Notebook on a minibinder against a GIY-YIG nuclease family protein

The target was a GIY-YIG nuclease family protein from Bacteroidota, and the problem was a mixed surface. Its strands present greasy and aromatic residues (Y2, V4, I15, Y16, I17, F19, F48), while charged ones stand close by: R14, R25, R26, E12, E29, E50 and K36. A binder here has to cover the greasy part and still answer the charges around it. The family is named for a conserved sequence motif, and its well-known members cut DNA.

Target sequence: MYIVYAIKSEVEGRIYIGFTGDLERRLVEHNAGKTKSTKVFLLWKCIFNEEVISREQARKKREILEVGLW

The binder was an 89-residue helical minibinder. Its helix 3 and helix 4 lay over the strands, and the loop before helix 3 ran alongside E12 to Y16. At the start, F49 and M53 covered I17, F81 and Y84 covered I15, K76 paired with E50, and E59 paired with R26.

Starting binder sequence: NSELEEELEARRELERALSVLGLKHLVQELEELINEAQEAGINVDPKGFFDNMRAGVEEAVSDGLSPSDIKELIKKAIKLFRKYIRAQQ

Folding the sequences together gives this model.
């Protein structure tokens, strides 16, 4: 499951957008200074995010429910 | 001049990653989005914007998402950010 998000620097106010399979990990990476462009302007806060379900993911989910694989 | 070179390199690297997926045309849409944000007074630097988008693309490829899935993620990101930009005006 992938999430579309935006982050904003609490120090300087810069905003970046992106997407990730694990928003918590991605935010930790940004705030640990692992990305050159985010390193200087720590800390980063998520200002919006939205879970995105692809057509394939929705079909797969429906298929599992119908065949009772849980 | 080095700042412009870093921006052009970030754009080129994103373009390269998207080209492998058949999505090269989305780079222009992302450039337009950056311009829209800047015109609205939103603080966006192109280098960081391109780098962060590329990180998402590379993660999605590594996770086995299809080009179609990645296209939808990018389009949704553009749509949501455009909505955010308009709300700031």
């Amino acid at each position: 499951m992938y999430i579309v998000y935006a982050i904003k620097s609490e120090v300087e106010g810069r905003i970046y957008i992106g997407f990730t399979g694990d928003l918590e990990r991605r935010l930790v990476e940004h705030n640990a200074g692992k990305t050159k462009s985010t390193k200087v302007f720590l800390l980063w806060k998520c200002i919006f995010n939205e879970e995105v379900i692809s057509r394939e993911q929705a079909r797969k989910k429906r298929e599992i429910l119908e065949v009772g694989l849980w | 001049n080095s700042e412009l070179e870093e921006e052009l390199e970030a754009r080129r690297e994103l373009e390269r990653a998207l080209s492998v997926l058949g999505l090269k045309h989305l780079v222009q849409e992302l450039e337009e989005l950056i311009n829209e944000a800047q015109e609205a007074g939103i603080n966006v630097d192109p280098k960081g914007f391109f780098d962060n988008m590329r990180a998402g693309v590379e993660e999605a490829v590594s996770d086995g998402l299809s080009p179609s899935d990645i296209k939808e993620l990018i389009k949704k990101a553009i749509k949501l950010f455009r909505k955010y930009i308009r709300a700031q005006q």

All structures and all changes in binding described here were computed, and none was measured. Each round was compared with the incumbent, the best design up to that point.

The first round combined R11E, D45E and D51Y. R11, on helix 1, touched nothing on the target. D45, in the loop before helix 3, formed a salt bridge with target R14, a hydrogen bond with Y16, and contacts with both. D51, on helix 3, only grazed S37. The triple variant ranked higher than the starting design and became the incumbent. E45 kept the salt bridge and the hydrogen bond, Y51 now lay against K36 and S37, and F49 gained contact with Y16. The broad tyrosine ring probably offered K36 more surface than the short aspartate had, but the three replacements came together and none can take the credit.

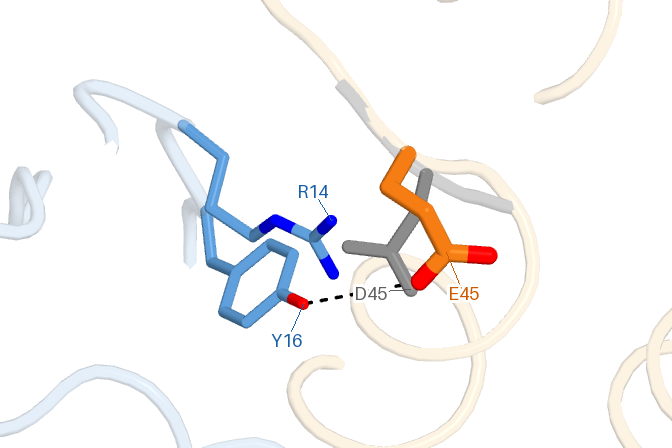
Close-up of D45E, with the old side chain in gray, the new one in orange, and target residues R14 and Y16 in blue. The close-ups each come from a single predicted structure, whose polar contacts are dashed; the text counts only contacts that most of the models share.

Next came E45L, A60L and A77V. E45 held R14 and Y16 as just described. A60, on helix 3, rested on target Y2 and made a hydrogen bond to it through its own backbone. A77, on helix 4, came only lightly near V4 and I17. Predicted binding was far weaker, and the incumbent stayed. The model found no placement it could trust, so there are no new contacts to read. E45L removed the negative charge facing R14, which may have contributed, though the round cannot separate the three.

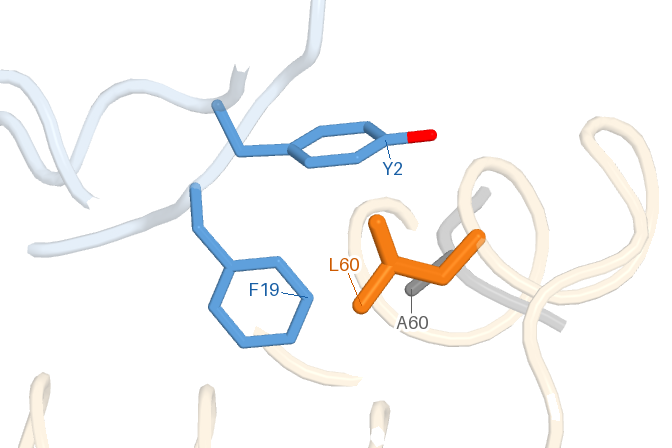
Close-up of A60L, with target residues Y2 and F19.

The third round tried F49T, F81V and Y84D against the same incumbent. F49 covered target Y16 and I17; F81, on helix 4, covered I15, I17 and F48; Y84, further along that helix, covered I15, I47 and F48. The variant ranked lower and was set aside. T49 kept only a hydrogen bond to the backbone of I17, V81 lost I15, and D84 touched nothing steadily. In the loop, N43 lost its hydrogen bonds to E12, while V44 moved onto I15 and I17. The likely reason is that two aromatic rings and part of a third greasy contact were given up over a greasy patch.

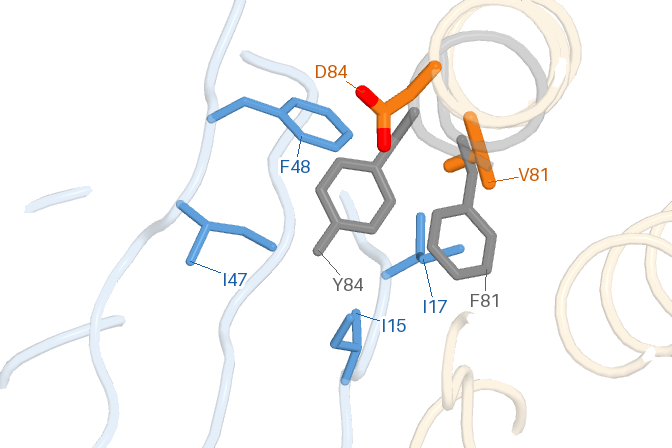
Close-up of F81V and Y84D, with target residues I15, I17, I47 and F48.

G56D and A77S followed. G56, on helix 3, had no side chain to offer and merely brushed F19 and R26. A77 was still only lightly near V4 and I17. This pair ranked higher and became the new incumbent. D56 formed a salt bridge with target R26, hydrogen bonds to Y5 and to the backbone of F19, and contacts with both of those residues. S77 still made only light contacts. There was a cost at E59, which lost its backbone hydrogen bond to Y2 and its contacts with T20, and now sat near the like-charged E29. An acid facing an arginine is a plausible source of the gain, although A77S was never tested alone.

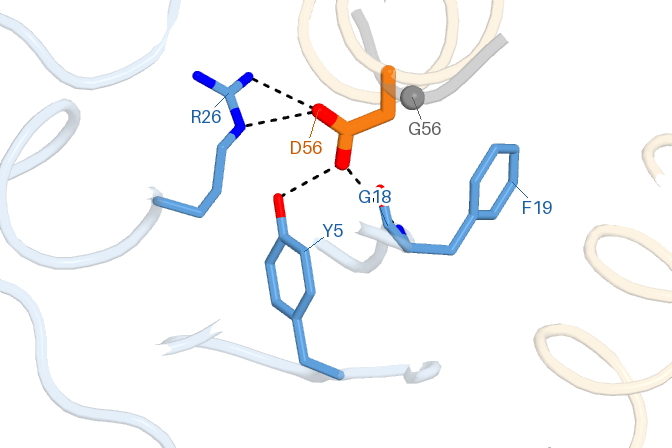
Close-up of G56D, with target residues Y5, G18, F19 and R26.

F49Q and L80F were then placed on the new incumbent. F49 still covered Y16 and I17, and L80, on helix 4, lay against V4, F48 and E50. Predicted binding was much weaker, and the incumbent was kept. Again there was no pose worth trusting, so the contacts explain nothing directly. A polar glutamine in place of a greasy ring beside I17 is a reasonable suspect, but L80F may have done equal harm.

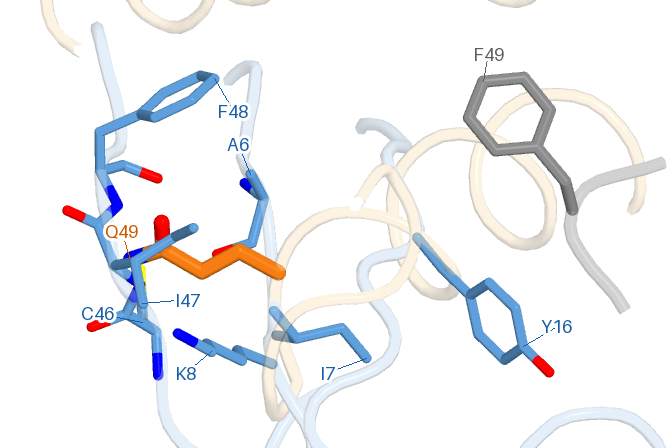
Close-up of F49Q, with the variant laid onto the earlier design's pose, and target residues A6, I7, K8, Y16, C46, I47 and F48.

The same phenylalanine was changed again in F49M, this time alongside Y51D. Y51 was resting against target K36. The result was level with the incumbent, which therefore stayed. M49 kept both Y16 and I17, D51 went back to grazing S37, and binder K47 drifted near K36, two like charges together. Methionine is also large and greasy, which probably explains why it could stand in for phenylalanine here.

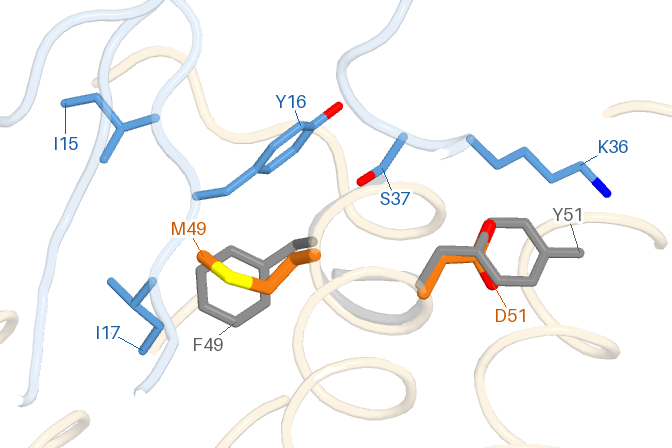
Close-up of F49M and Y51D, with target residues I15, Y16, I17, K36 and S37.

A60M and L65I came next. A60 now touched only target Y2, and L65, in the loop between helices 3 and 4, touched Y2 as well. The pair ranked higher, and it replaced the incumbent. M60 reached Y2, F19 and T20, while I65 held the same contact as before. D69 settled against S54, and D63 lost a hydrogen bond to Y2. The longer greasy side chain at position 60 probably covered more of the surface around Y2 and F19, though L65I was changed in the same step.

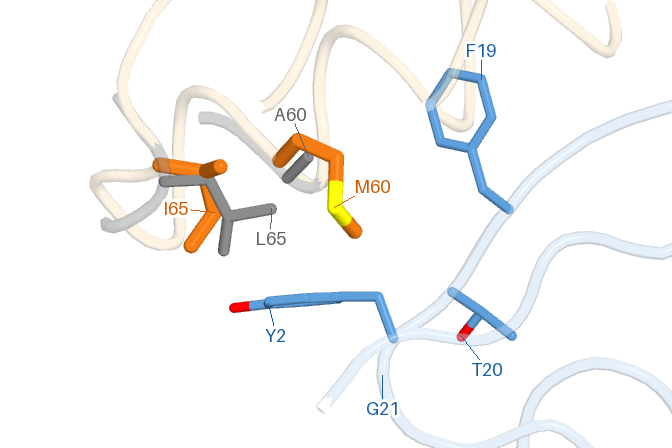
Close-up of A60M and L65I, with target residues Y2, F19, T20 and G21.

In the next round, two small helix 3 residues became leucine: G48L and A55L. G48 sat lightly near target Y16 and S37, and A55 lightly near R26 and T35. The variant ranked far lower, and the incumbent remained. The model could not settle on a credible pose. Both positions lie close to the target, so the added bulk may have had no room, but which leucine did more damage is unknown.

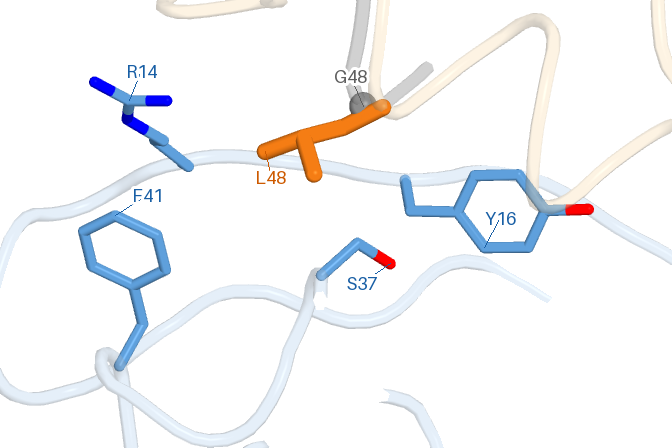
Close-up of G48L, with target residues R14, Y16, S37 and F41.

F49M returned, now paired with M60A. F49 covered Y16 and I17; M60 covered Y2, F19 and T20. Predicted binding was weaker than the incumbent's, so the pair was dropped. M49 again kept its contacts, but A60 held only Y2, and V57 lost F19. D63 regained its hydrogen bond to Y2, which was evidently not enough. Since F49M had been harmless in an earlier pairing, suspicion falls on the shortened side chain at position 60, tentatively, because the partners differed.

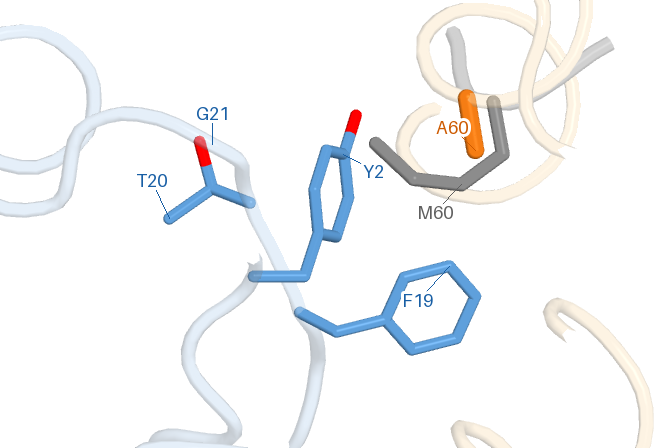
Close-up of M60A, with target residues Y2, F19, T20 and G21.

N43F was tried with S77N. N43, in the loop, made side-chain hydrogen bonds to both the side chain and the backbone of target E12, lay against G13 and R14, and shared a backbone-to-backbone hydrogen bond with I15. S77 made only light contacts with V4, I17, G18 and F19. The variant ranked lower than the incumbent. F43 kept the backbone pairing and touched E12, G13 and R14, but lost both hydrogen bonds to E12, as a phenylalanine side chain must. N77 gained contacts with V4, I17 and F19 and hydrogen bonds to the backbone of Y5 and G18, so more contacts at one position did not rescue the whole.

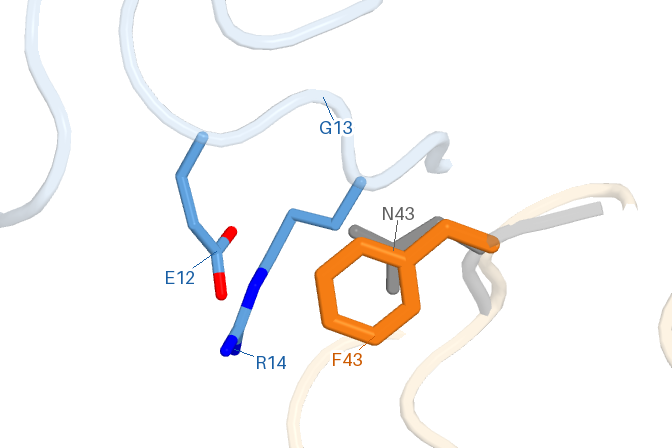
Close-up of N43F, with target residues E12, G13 and R14.

The following round combined N43T, K76Q and F81Y. N43 had the E12 contacts just described; K76, on helix 4, formed a salt bridge with target E50 and lay along V4 and V52; F81 covered I15, I17 and F48. Predicted binding fell a long way, and the incumbent held. T43 kept the backbone pairing but neither hydrogen bond to E12. Q76 touched only V52, and Y81 kept all its contacts. N52 also lost its hydrogen bond to Y5. Glutamine is uncharged and cannot form a salt bridge with E50, a likely part of the loss, but not separable from the rest.

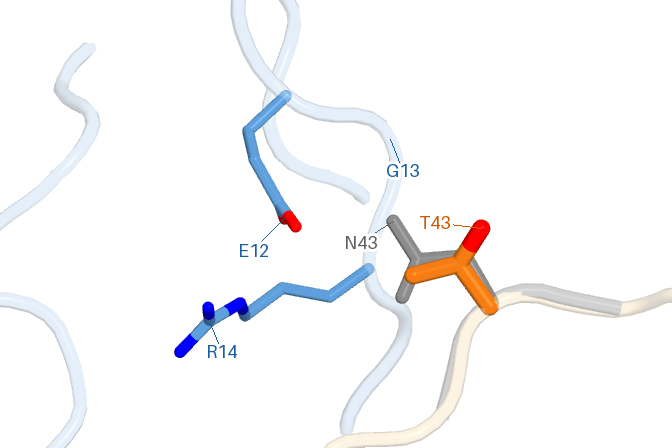
Close-up of N43T, with target residues E12, G13 and R14.

F81Y appeared once more, with E59Y and S68E. E59, on helix 3, paired with target R25 but sat near E29. S68, on helix 4, made a hydrogen bond to R55. The triple ranked lower, and nothing changed in the incumbent. Y59 moved onto R26 and made a hydrogen bond to E29, E68 formed a salt bridge with R55, and Y81 kept its three neighbors. N52 again lost Y5. These contacts look respectable and do not account for the drop; the lost pairing with R25 may be part of it.

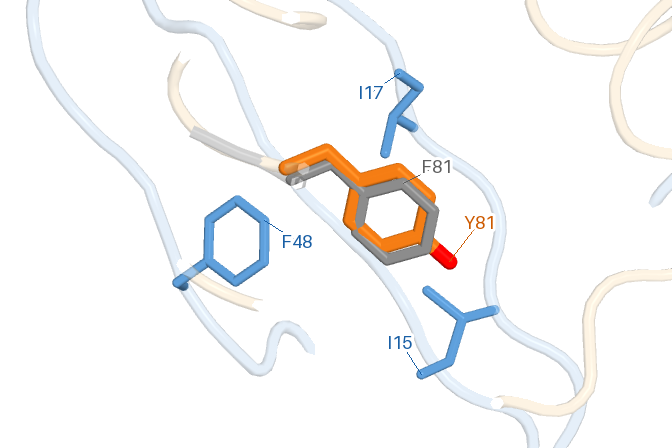
Close-up of F81Y, with target residues I15, I17 and F48.

E45D and N52H were tested together. E45 still paired with target R14. N52, on helix 3, made hydrogen bonds to Y5, S37 and the backbone of I17, and lay against Y16. This pair ranked lower too. D45 kept the salt bridge. H52 kept Y5, S37 and Y16 and added H30, but gave up the hydrogen bond to the backbone of I17. That loss may explain the result, as the acid at position 45 looked unharmed.

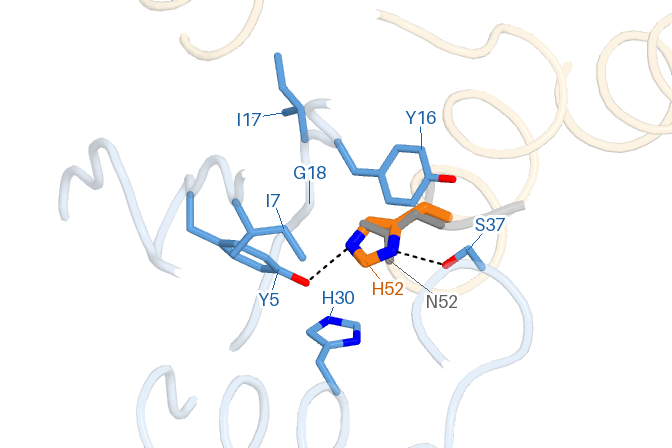
Close-up of N52H, with target residues Y5, I7, Y16, I17, G18, H30 and S37.

E45D was then paired with E72R. E72, on helix 4, only skimmed target R55. The outcome matched the incumbent, which was retained. D45 again held R14, R72 found a hydrogen bond to the backbone of I53, and N52 lost Y5. Aspartate and glutamate carry the same charge, so either probably satisfies R14. This also makes N52H the likelier culprit in the preceding round, though not a proven one.

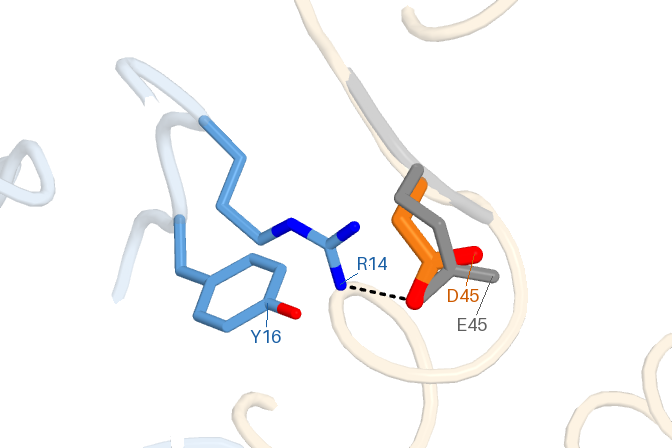
Close-up of E45D, with target residues R14 and Y16.

Another round brought N43S, V44I and F81L. N43 and F81 had the contacts already described, and V44, in the loop, came only lightly near target I15. Predicted binding was far weaker. S43 kept R14 and the backbone pairing with I15 but lost E12 altogether, I44 changed little, and L81 lost I15. N52 dropped its hydrogen bonds to Y5 and S37. Serine is shorter than asparagine and may not reach E12, but the smaller, non-aromatic L81 could matter as much.

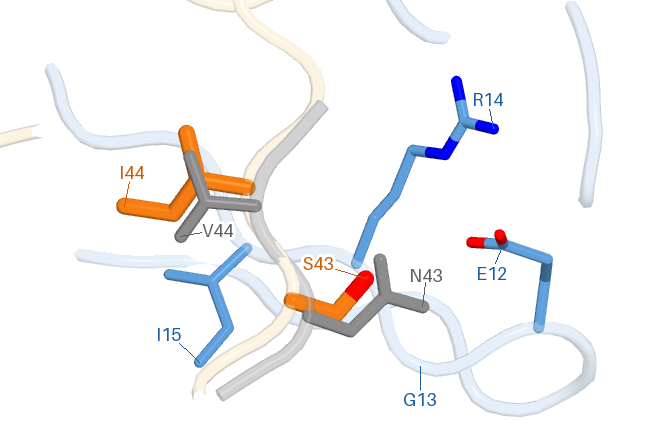
Close-up of N43S and V44I, with target residues E12, G13, R14 and I15.

D69H and S77T were the next replacements. D69, on helix 4, lay against target S54 and made a hydrogen bond to the backbone of R55; S77 still had only light contacts. The pair ranked far lower, and the incumbent stood. H69 touched Y2 and S54 without the hydrogen bond to R55, and T77 pressed on V4 and I17. Y51 lost K36, and L80 traded F48 for V4. The lost hydrogen bond is a possible cause, but it seems small beside so large a drop.

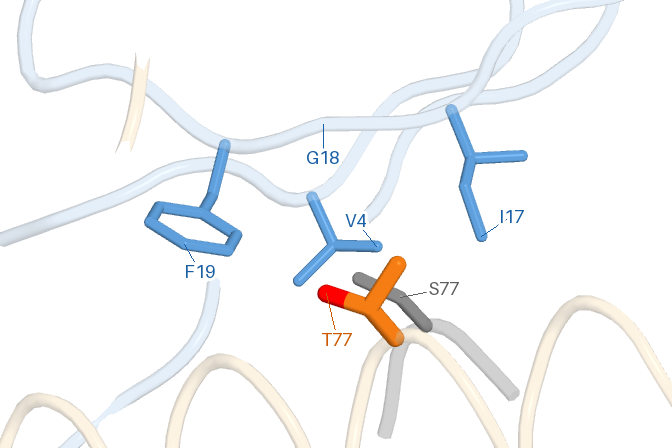
Close-up of S77T, with target residues V4, I17, G18 and F19.

That left the design carrying R11E, D45E, D51Y, G56D, A60M, L65I and A77S as the best overall, ranked far above the starting one, with an interface the model placed confidently. Whether it binds in reality is unknown.

Final binder sequence: NSELEEELEAERELERALSVLGLKHLVQELEELINEAQEAGINVEPKGFFYNMRADVEEMVSDGISPSDIKELIKKSIKLFRKYIRAQQ

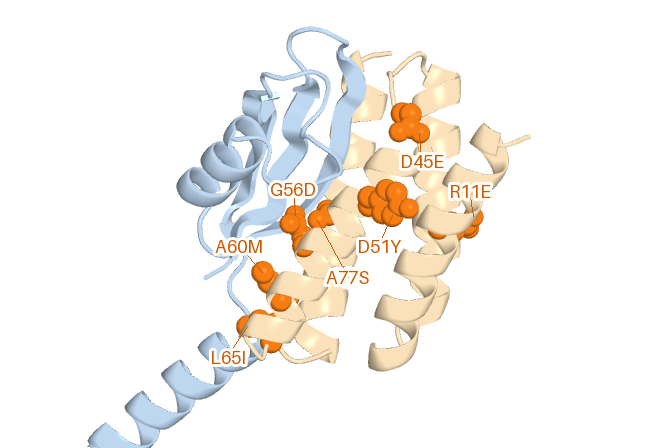
The whole final complex, with the target in pale blue, the binder in pale orange, and the side chains that differ from the start as orange spheres.

Taken together, the predictions favor a binder that matches this target's greasy strands with greasy side chains and its charges with opposite ones. Over Y16 and I17, position 49 wants a large nonpolar residue: phenylalanine or, in one pairing, methionine. Position 60 favors methionine over Y2 and F19, and alanine there looked poorer. Position 81 is best left as phenylalanine above I15, I17 and F48, since valine, leucine and tyrosine all appeared in losing combinations. Acids suit position 45 against R14, with aspartate and glutamate nearly equivalent, and position 56 against R26. K76 should probably stay, to pair with E50. In the loop, N43 looks valuable for its hydrogen bonds to E12; phenylalanine, threonine and serine all lost them and all ranked lower, though always in company. N52 likewise seems best kept. What to avoid is bulk at G48 and A55, and anything larger than serine at position 77, where valine, asparagine and threonine each featured in a losing round. Most of these lessons rest on replacements made together, so they are leanings to test one at a time.